The starting design was an 83-residue helical minibinder set against an HPt domain-containing protein from Gammaproteobacteria. All structures and binding effects described here were computed, not measured.

Target sequence: MSDSTIVGDDEVPKWDIALEGLAKEAHRMKGGALNIDDFHRLALDNKIRFDDIMVTMFELCIHGEWQYIKDSTPVKITRETLDQLYVNARLQEKDLRGFTGEWRPVLRDSVATA

Starting binder sequence: SRVDKLMRRFFKENGFSEEEERFIMEALMKNPYYRREYEKLMREAGGLSEEELARRVALLLHKYIAQLYQKLKDEEGRKRRNQ

The two are predicted to dock like this:
């Protein structure tokens, strides 16, 4: 069942679209999977919050749109994974220290778009 | 203009309603950094292909929509009622 977030679905539920759009361009420009340092740089370059980007990236993995790879092995990101990272309703940078892997989009229908 | 048509297309292709588009664009037009970049893109548009211009428009909108969302989350109180 779809659960509502703090922000209702009838407002601007497309915010993850904007953050994913920035991440997809970063992935295209690098030519490969993105690590934590890449997301830090993305946040600085676009003057957006790092934790918002990371929450979006975890949500995308939960929905199967992106994939997290560590030590050449896909690691499943679940709702429980994200819930364990929350402290005081925010994802804290210190809680990400174990995430030394990389994120990449899942290519279900592999049609490259520019 | 070509830019404005591509902006309308961006909102339609990404599933924004006309009300959402209006809300977002009204907020962005109050942002002087957005306006500066929008005006620069308008000046440069004539030298860009349709594909390249569409990419520039999408990146501009992704950036400032992401910043808008961040500000709405940070404002005290009522994200649901910020309209």
């Amino acid at each position: 069942m779809s659960d509502s977030t703090i922000v209702g679905d009838d407002e601007v539920p497309k915010w993850d679209i904007a953050l994913e759009g920035l991440a997809k361009e970063a992935h295209r420009m690098k030519g490969g999977a993105l690590n934590i340092d890449d997301f830090h740089r993305l946040a600085l370059d676009n003057k957006i919050r790092f934790d918002d980007i990371m929450v979006t990236m975890f949500e995308l993995c939960i929905h199967g749109e992106w994939q997290y790879i560590k030590d050449s092995t896909p690691v499943k990101i679940t709702r429980e994974t994200l819930d364990q990272l929350y402290v005081n309703a925010r994802l804290q940078e210190k809680d990400l220290r174990g995430f030394t892997g990389e994120w990449r989009p899942v290519l279900r229908d592999s049609v490259a778009t520019a | 203009s070509r830019v404005d048509k591509l902006m309308r297309r961006f909102f339609k292709e990404n599933g924004f309603s006309e009300e959402e588009e209006r809300f977002i664009m009204e907020a962005l037009m109050k942002n002087p950094y957005y306006r500066r970049e929008y005006e620069k893109l308008m000046r440069e548009a004539g030298g860009l292909s349709e594909e390249e211009l569409a990419r520039r428009v999408a990146l501009l909108l992704h950036k400032y929509i992401a910043q808008l969302y961040q500000k709405l989350k940070d404002e005290e109180g009522r994200k649901r009622r910020n309209q």

The binder's fourth helix supplied most of the interface. Its middle lay on the target's Trp15, Ala18, Leu19 and Leu22, with salt bridges farther along to the target's Arg49 and Asp52. Helix 1 and the following loop touched the target's Ile17 and Lys14. This design served as the first lead.

## Design 1

Binder isoleucine 65 was changed to tyrosine and glutamine 83 to valine. Ile65, in helix 4, had rested against target Ala18; the terminal Gln83 had no steady partner.

The predicted effect on affinity was detrimental. The binder could not be placed reliably. Tyrosine may have been too bulky beside Ala18, though neither edit was tested alone.

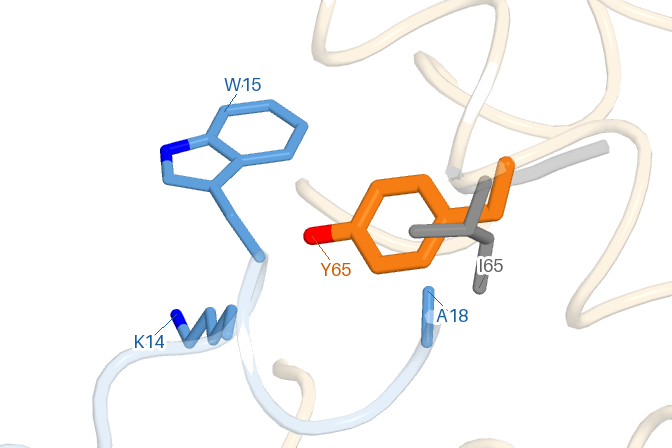
Isoleucine 65 to tyrosine near target Lys14, Trp15 and Ala18, with the old side chain gray, the new one orange and target residues blue. In every panel, a dashed line is a polar contact in that particular model; the text goes by what most predictions agree on, which may be fewer bonds.

## Design 2

Asparagine 14 and histidine 62 were both changed to aspartate. Asn14, in helix 1, had touched target Ile17, while His62, in helix 4, had covered target Ala18, Gly21 and Leu22.

Predicted affinity decreased sharply relative to the current lead. No dependable pose emerged. Both edits put a charge beside nonpolar surface, where shedding water would probably be costly.

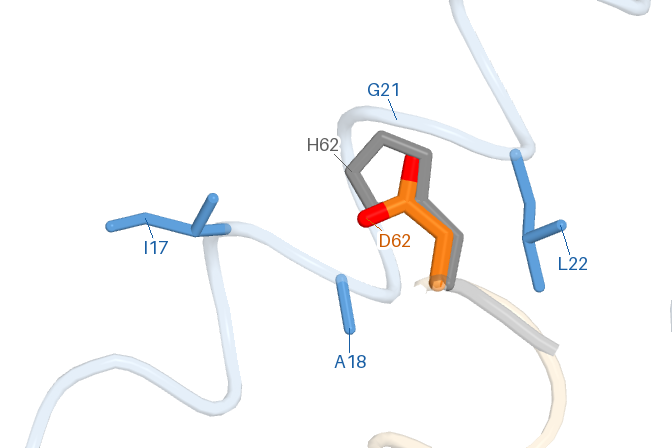
Histidine 62 to aspartate, laid onto the earlier pose, with target Ile17, Ala18, Gly21 and Leu22.

## Design 3

Glycine 15 was changed to aspartate and alanine 66 to tyrosine. The loop backbone at Gly15 had hydrogen-bonded to target Lys14, and Ala66, in helix 4, had sat against target Leu19.

Placed in the current lead, the pair shifted modelled binding very unfavorably. The binder's position became uncertain. Tyrosine may have crowded a snug site, or the loop may have needed glycine's flexibility.

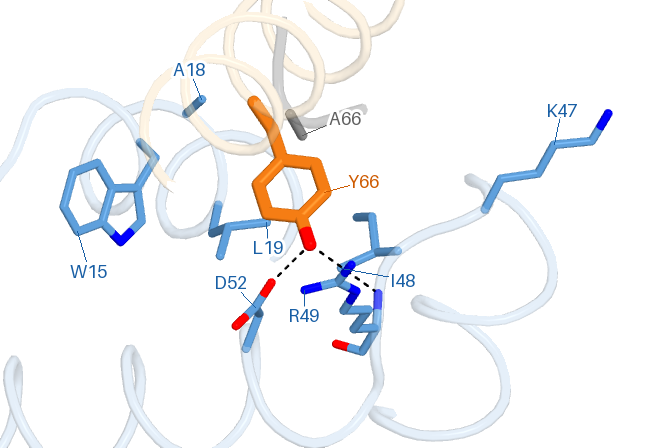
Alanine 66 to tyrosine among target Trp15, Ala18, Leu19 and Ile48.

## Design 4

Arginine 43, in helix 3 and without a lasting target contact, was changed to lysine.

No effect on affinity was expected from the calculation, and the edit was not kept. Lys43 also had no steady partner, although binder Arg55 now touched target Arg28. Exchanging positive residues outside the interface presumably mattered little.

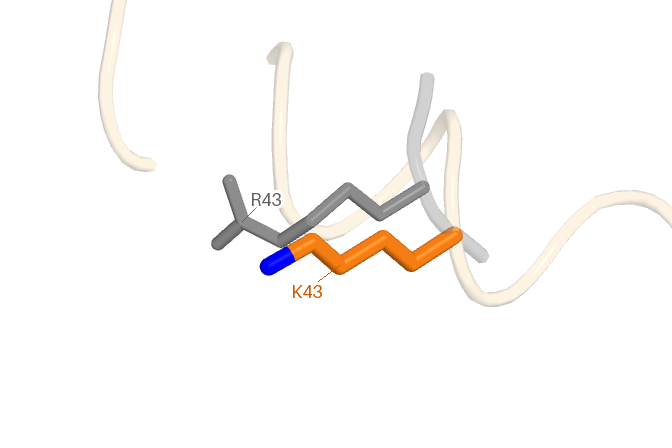
Arginine 43 to lysine, with no target residue close enough to draw.

## Design 5

Lysine 73, in helix 4, was changed to tyrosine. The lysine had formed a salt bridge with target Asp52.

Predicted affinity increased, and this variant became the current lead. Tyr73 lay against target Val7 and Trp15. The pose shifted, bringing binder Gln70 and Arg80 onto that tryptophan and binder Tyr69 onto target Lys14. Covering nonpolar surface with a ring was apparently worth more than the salt bridge.

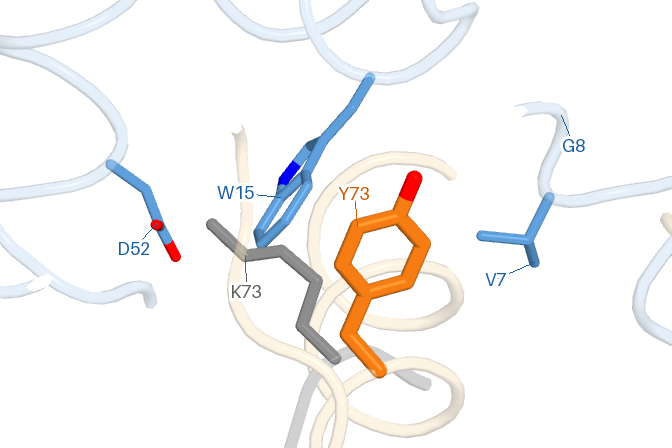
Lysine 73 to tyrosine with target Val7, Gly8, Trp15 and Asp52.

## Design 6

Glutamine 70 was changed to asparagine and arginine 80 to tyrosine. Gln70, in helix 4, had touched target Trp15, Ile48 and Arg49, hydrogen-bonding to the Arg49 backbone. Arg80, in the tail, had formed a salt bridge with target Asp16, contacts with Trp15 and Val55, and hydrogen bonds with Asp52, Thr56 and Tyr86.

The edits moved predicted binding far in the unfavorable direction, leaving the pose unresolved. Asparagine may have been too short to reach, and tyrosine lacked the charge for a salt bridge.

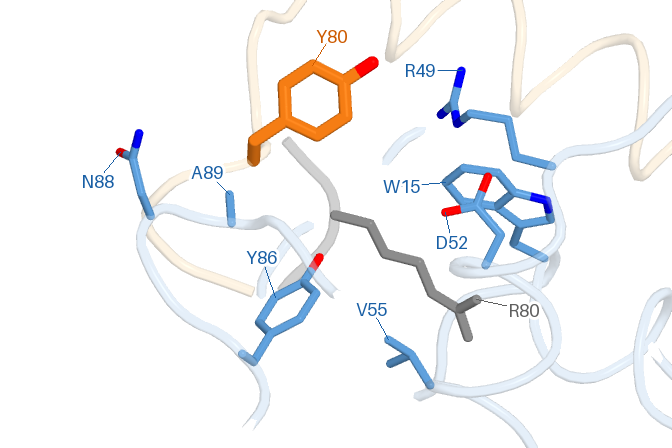
Arginine 80 to tyrosine, laid onto the earlier pose, near target Trp15, Asp52, Val55 and Tyr86.

## Design 7

In helix 4, histidine 62 was changed to threonine and lysine 63 to tyrosine. His62 had spanned target Ala18, Gly21 and Leu22, and Lys63 had leaned on target Asn46.

The computed effect on affinity was strongly detrimental. No reliable arrangement was found. Threonine, smaller and less suited to helices, may have covered the patch poorly, but the tyrosine could also have contributed.

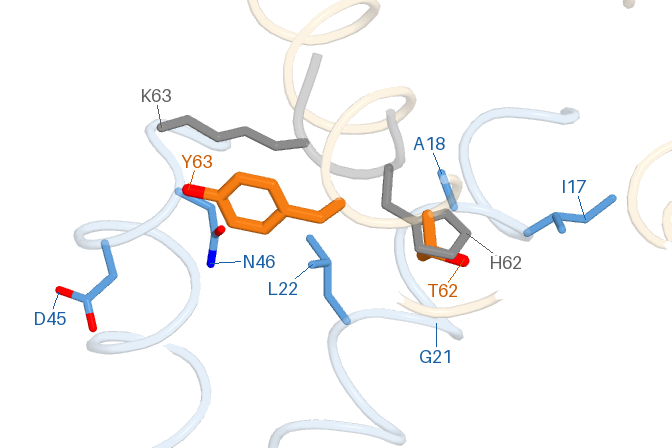
Histidine 62 to threonine and lysine 63 to tyrosine, with target Ala18, Gly21, Leu22 and Asn46.

## Design 8

Tyrosine 69, in helix 4, was changed to methionine. It had contacted target Ile6, Val7, Lys14 and Trp15 and hydrogen-bonded to the Ile6 backbone.

Predicted affinity roughly matched the current lead, which stayed in place. Met69 retained only the Trp15 contact, suggesting that nonpolar packing there mattered more than the hydrogen bond.

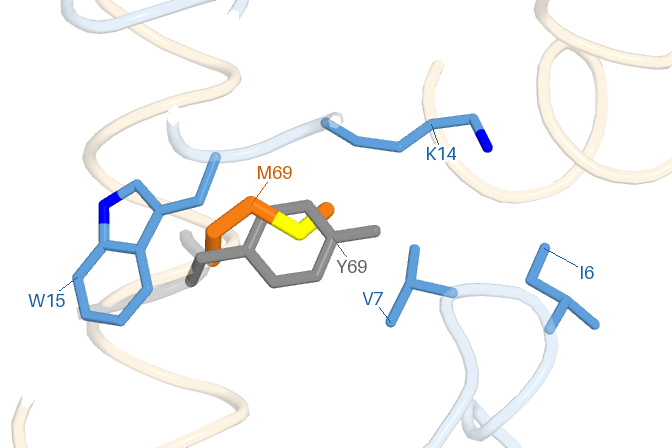
Tyrosine 69 to methionine with target Ile6, Val7, Lys14 and Trp15.

## Design 9

Tyrosine 69 to methionine was paired with tyrosine 73 to glutamine. Both rings had touched target Val7 and Trp15, with Tyr69 also reaching Ile6 and Lys14.

Together they shifted modelled binding very unfavorably. Met69 met target Val12 and Trp15, while Gln73 only grazed target Arg49 and Asp52. In the altered pose, binder Gly15 hydrogen-bonded to target Lys14, but binder Gln70 left Trp15. Since methionine alone had been neutral, losing the ring at 73 was the likely cause.

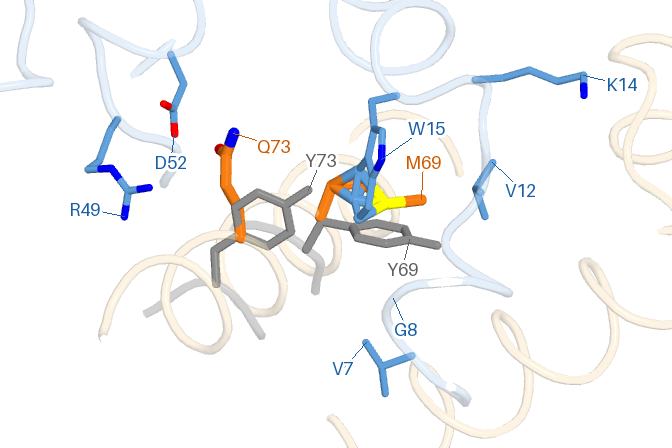
Tyrosine 69 to methionine and tyrosine 73 to glutamine, with target Val7, Val12, Trp15, Arg49 and Asp52.

## Design 10

In helix 4, arginine 55 was changed to isoleucine and glutamine 70 to methionine. Arg55 had paired with target Glu25, near the like-charged Arg28. Gln70 had bonded to the target's Arg49 backbone beside Trp15 and Ile48.

Computed affinity fell far below that of the current lead, and the binding geometry was uncertain. Neither replacement could reproduce the old polar interactions, which probably outweighed any relief of charge repulsion.

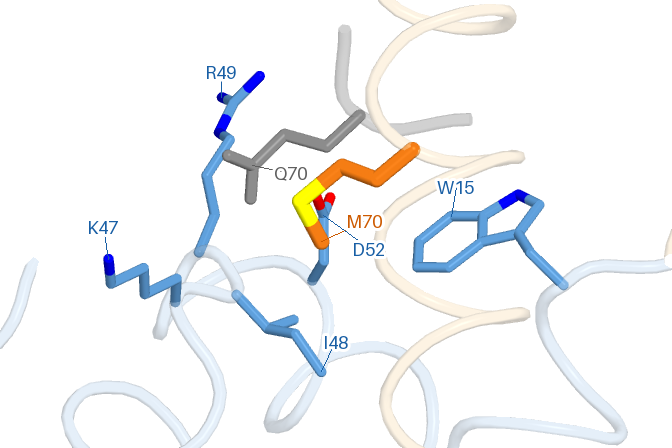
Glutamine 70 to methionine near target Trp15, Ile48 and Arg49.

## Design 11

Lysine 63 was changed to arginine and tyrosine 73 to methionine. Lys63 had touched target Asn46, and Tyr73 had covered target Val7 and Trp15.

The predicted effect on affinity was detrimental. Arg63 added a hydrogen bond to Asn46, but the pose moved, Met73 found no steady partner, and binder Gln70 lost Trp15. As in design 9, a flexible chain seemed a poor substitute for the ring, though these edits were not separated.

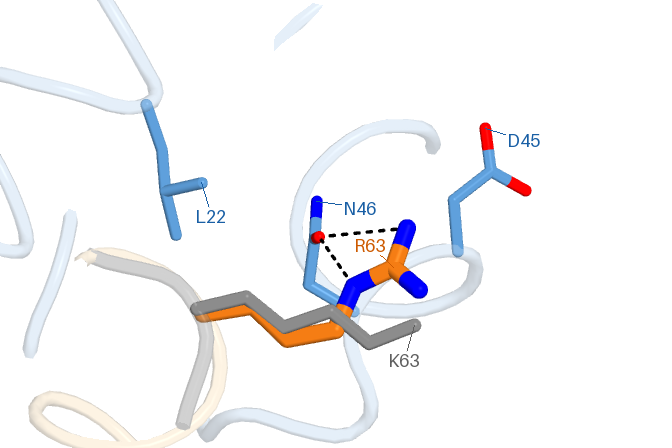
Lysine 63 to arginine with target Leu22, Asp45 and Asn46.

## Design 12

Glutamine 67 and arginine 81 were both changed to lysine. Gln67, in helix 4, had hydrogen-bonded to the target's Asn46 backbone. Arg81, in the tail, had touched target Val55 and formed a salt bridge with Glu59.

In the current lead, these edits caused a large unfavorable shift in predicted binding. No pose could be trusted. Lysine preserved the charge at 81, but may have lacked the hydrogen-bonding geometry needed at either site.

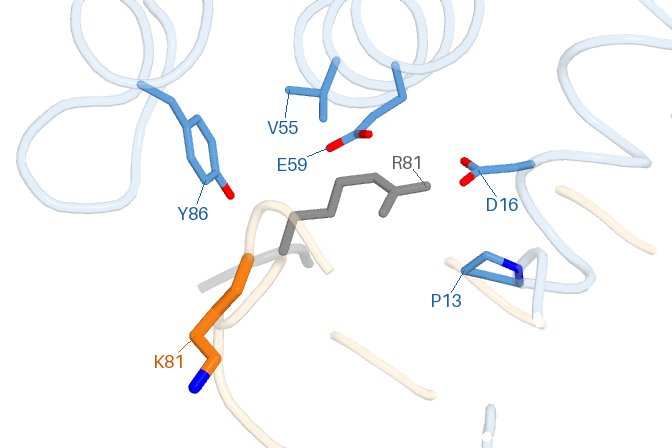
Arginine 81 to lysine near target Asp16, Val55 and Glu59.

## Design 13

Phenylalanine 10 to tyrosine was combined with tyrosine 69 to methionine. Phe10, in helix 1, had no steady target contact; Tyr69 had touched target Ile6, Val7, Lys14 and Trp15.

Modelled affinity increased, and both edits entered the current lead. Met69 lay on Trp15, Tyr10 had no lasting target partner, and a shift in pose took binder Arg80 off target Val55. Comparison with design 8 pointed to Tyr10, at least alongside Met69, but the contacts did not explain the gain.

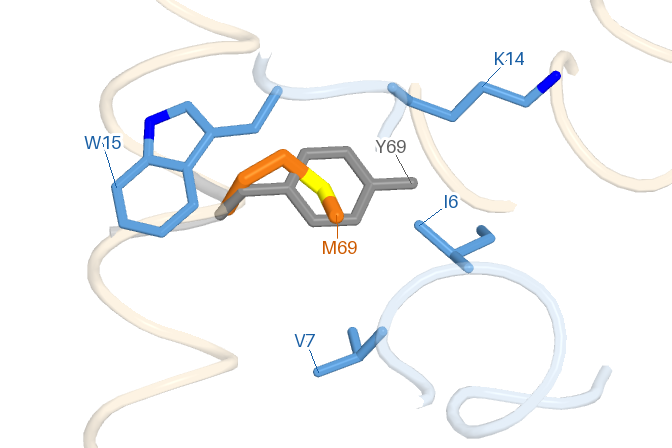
Tyrosine 69 to methionine beside target Ile6, Val7, Lys14 and Trp15.

## Design 14

In helix 4, leucine 59 was changed to glutamate and histidine 62 to tyrosine. Leu59 had rested on target Glu25, and His62 on target Ala18, Gly21 and Leu22.

The expected effect on affinity was severely detrimental, with no well-defined complex. Glutamate may have repelled Glu25, and tyrosine may have overfilled the space that histidine occupied.

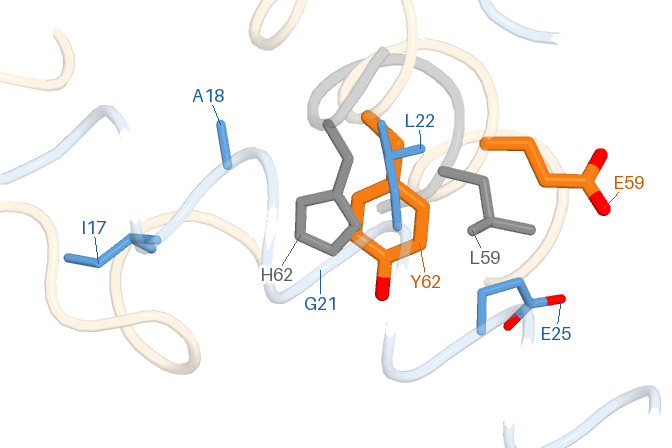
Histidine 62 to tyrosine and leucine 59 to glutamate, with target Ala18, Gly21, Leu22 and Glu25.

## Design 15

Leucine 59 was changed to arginine and lysine 79 to glycine. Leu59 had contacted target Glu25, whereas Lys79, in the tail, had no consistent partner.

The pair left predicted binding about where it was and was not carried forward. Arg59 brushed target Leu22 and Met29, and Gly79 made no steady contact. Leucine therefore seemed replaceable at this position.

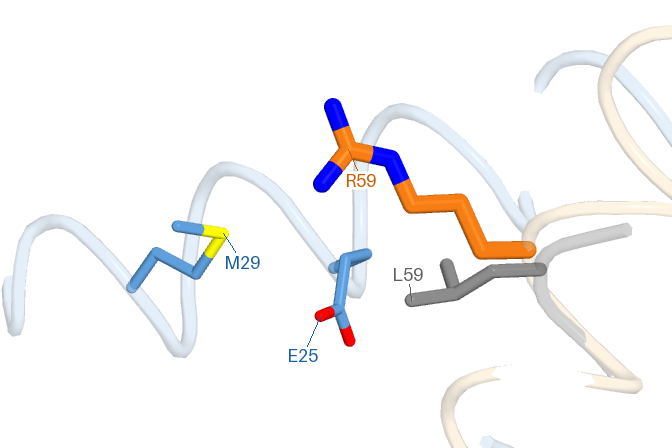
Leucine 59 to arginine with target Glu25 and Met29.

## Design 16

Valine 57 was changed to alanine and asparagine 82 to leucine. Val57, in helix 4, had no stable target contact, and Asn82, in the tail, had only skimmed target Ala89.

Predicted affinity rose relative to the current lead, and both edits were kept. Ala57 remained out of steady contact, while Leu82 settled against target Asp16 and Glu59. Leucine may have anchored the tail on the carbon portions of those side chains, although an indirect contribution from Ala57 could not be excluded.

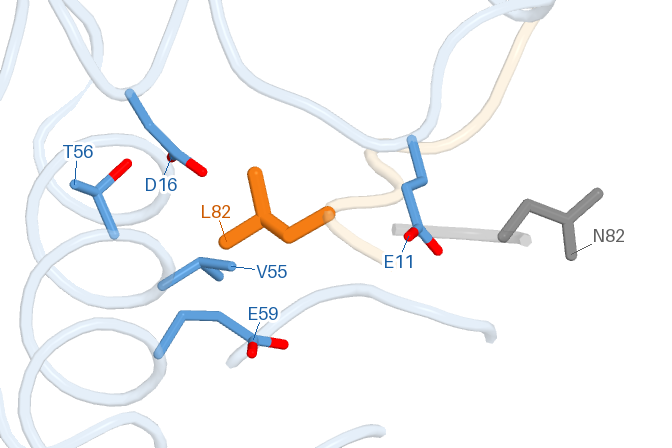
Asparagine 82 to leucine, with the old binder laid onto the new pose, near target Asp16, Val55, Thr56 and Glu59.

## The resulting binder

Design 16 was the best overall, with a confidently modelled interface and far better predicted binding than the start. It carried phenylalanine 10 to tyrosine, valine 57 to alanine, tyrosine 69 to methionine, lysine 73 to tyrosine and asparagine 82 to leucine.

Final binder sequence: SRVDKLMRRYFKENGFSEEEERFIMEALMKNPYYRREYEKLMREAGGLSEEELARRAALLLHKYIAQLMQKLYDEEGRKRRLQ

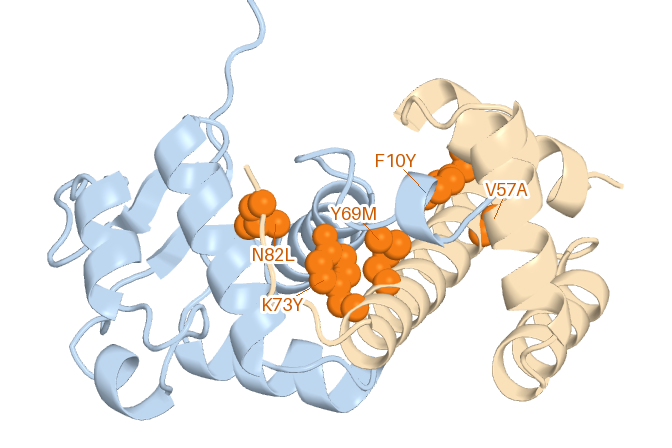
The whole final complex, with the target pale blue, the binder pale orange and side chains that differ from the start as orange spheres.

The predictions favored a binder whose fourth helix covered the target's nonpolar surface. The clearest preference was for tyrosine at binder position 73, against target Val7 and Trp15, while position 69 accepted either methionine or tyrosine. His62, Ile65 and the small Ala66 fitted the target patch from Ala18 to Leu22.

Around that core, the favored designs kept Gln67 and Gln70 for hydrogen bonds to the target backbone. They also kept complementary charges: binder Arg55 with target Glu25, binder Asp74 with target Arg49, and binder Arg80 with target Asp16 and Asp52. The best tail retained Arg81 and added a nonpolar Leu82.

The predictions argued against losing the ring at 73. More tentatively, because the edits came in pairs, they disfavored bulky rings at 65 or 66, replacing His62, acidic residues at 14, 15 or 59, and disturbing the interface glutamines or the tail arginines, even with chemically similar side chains.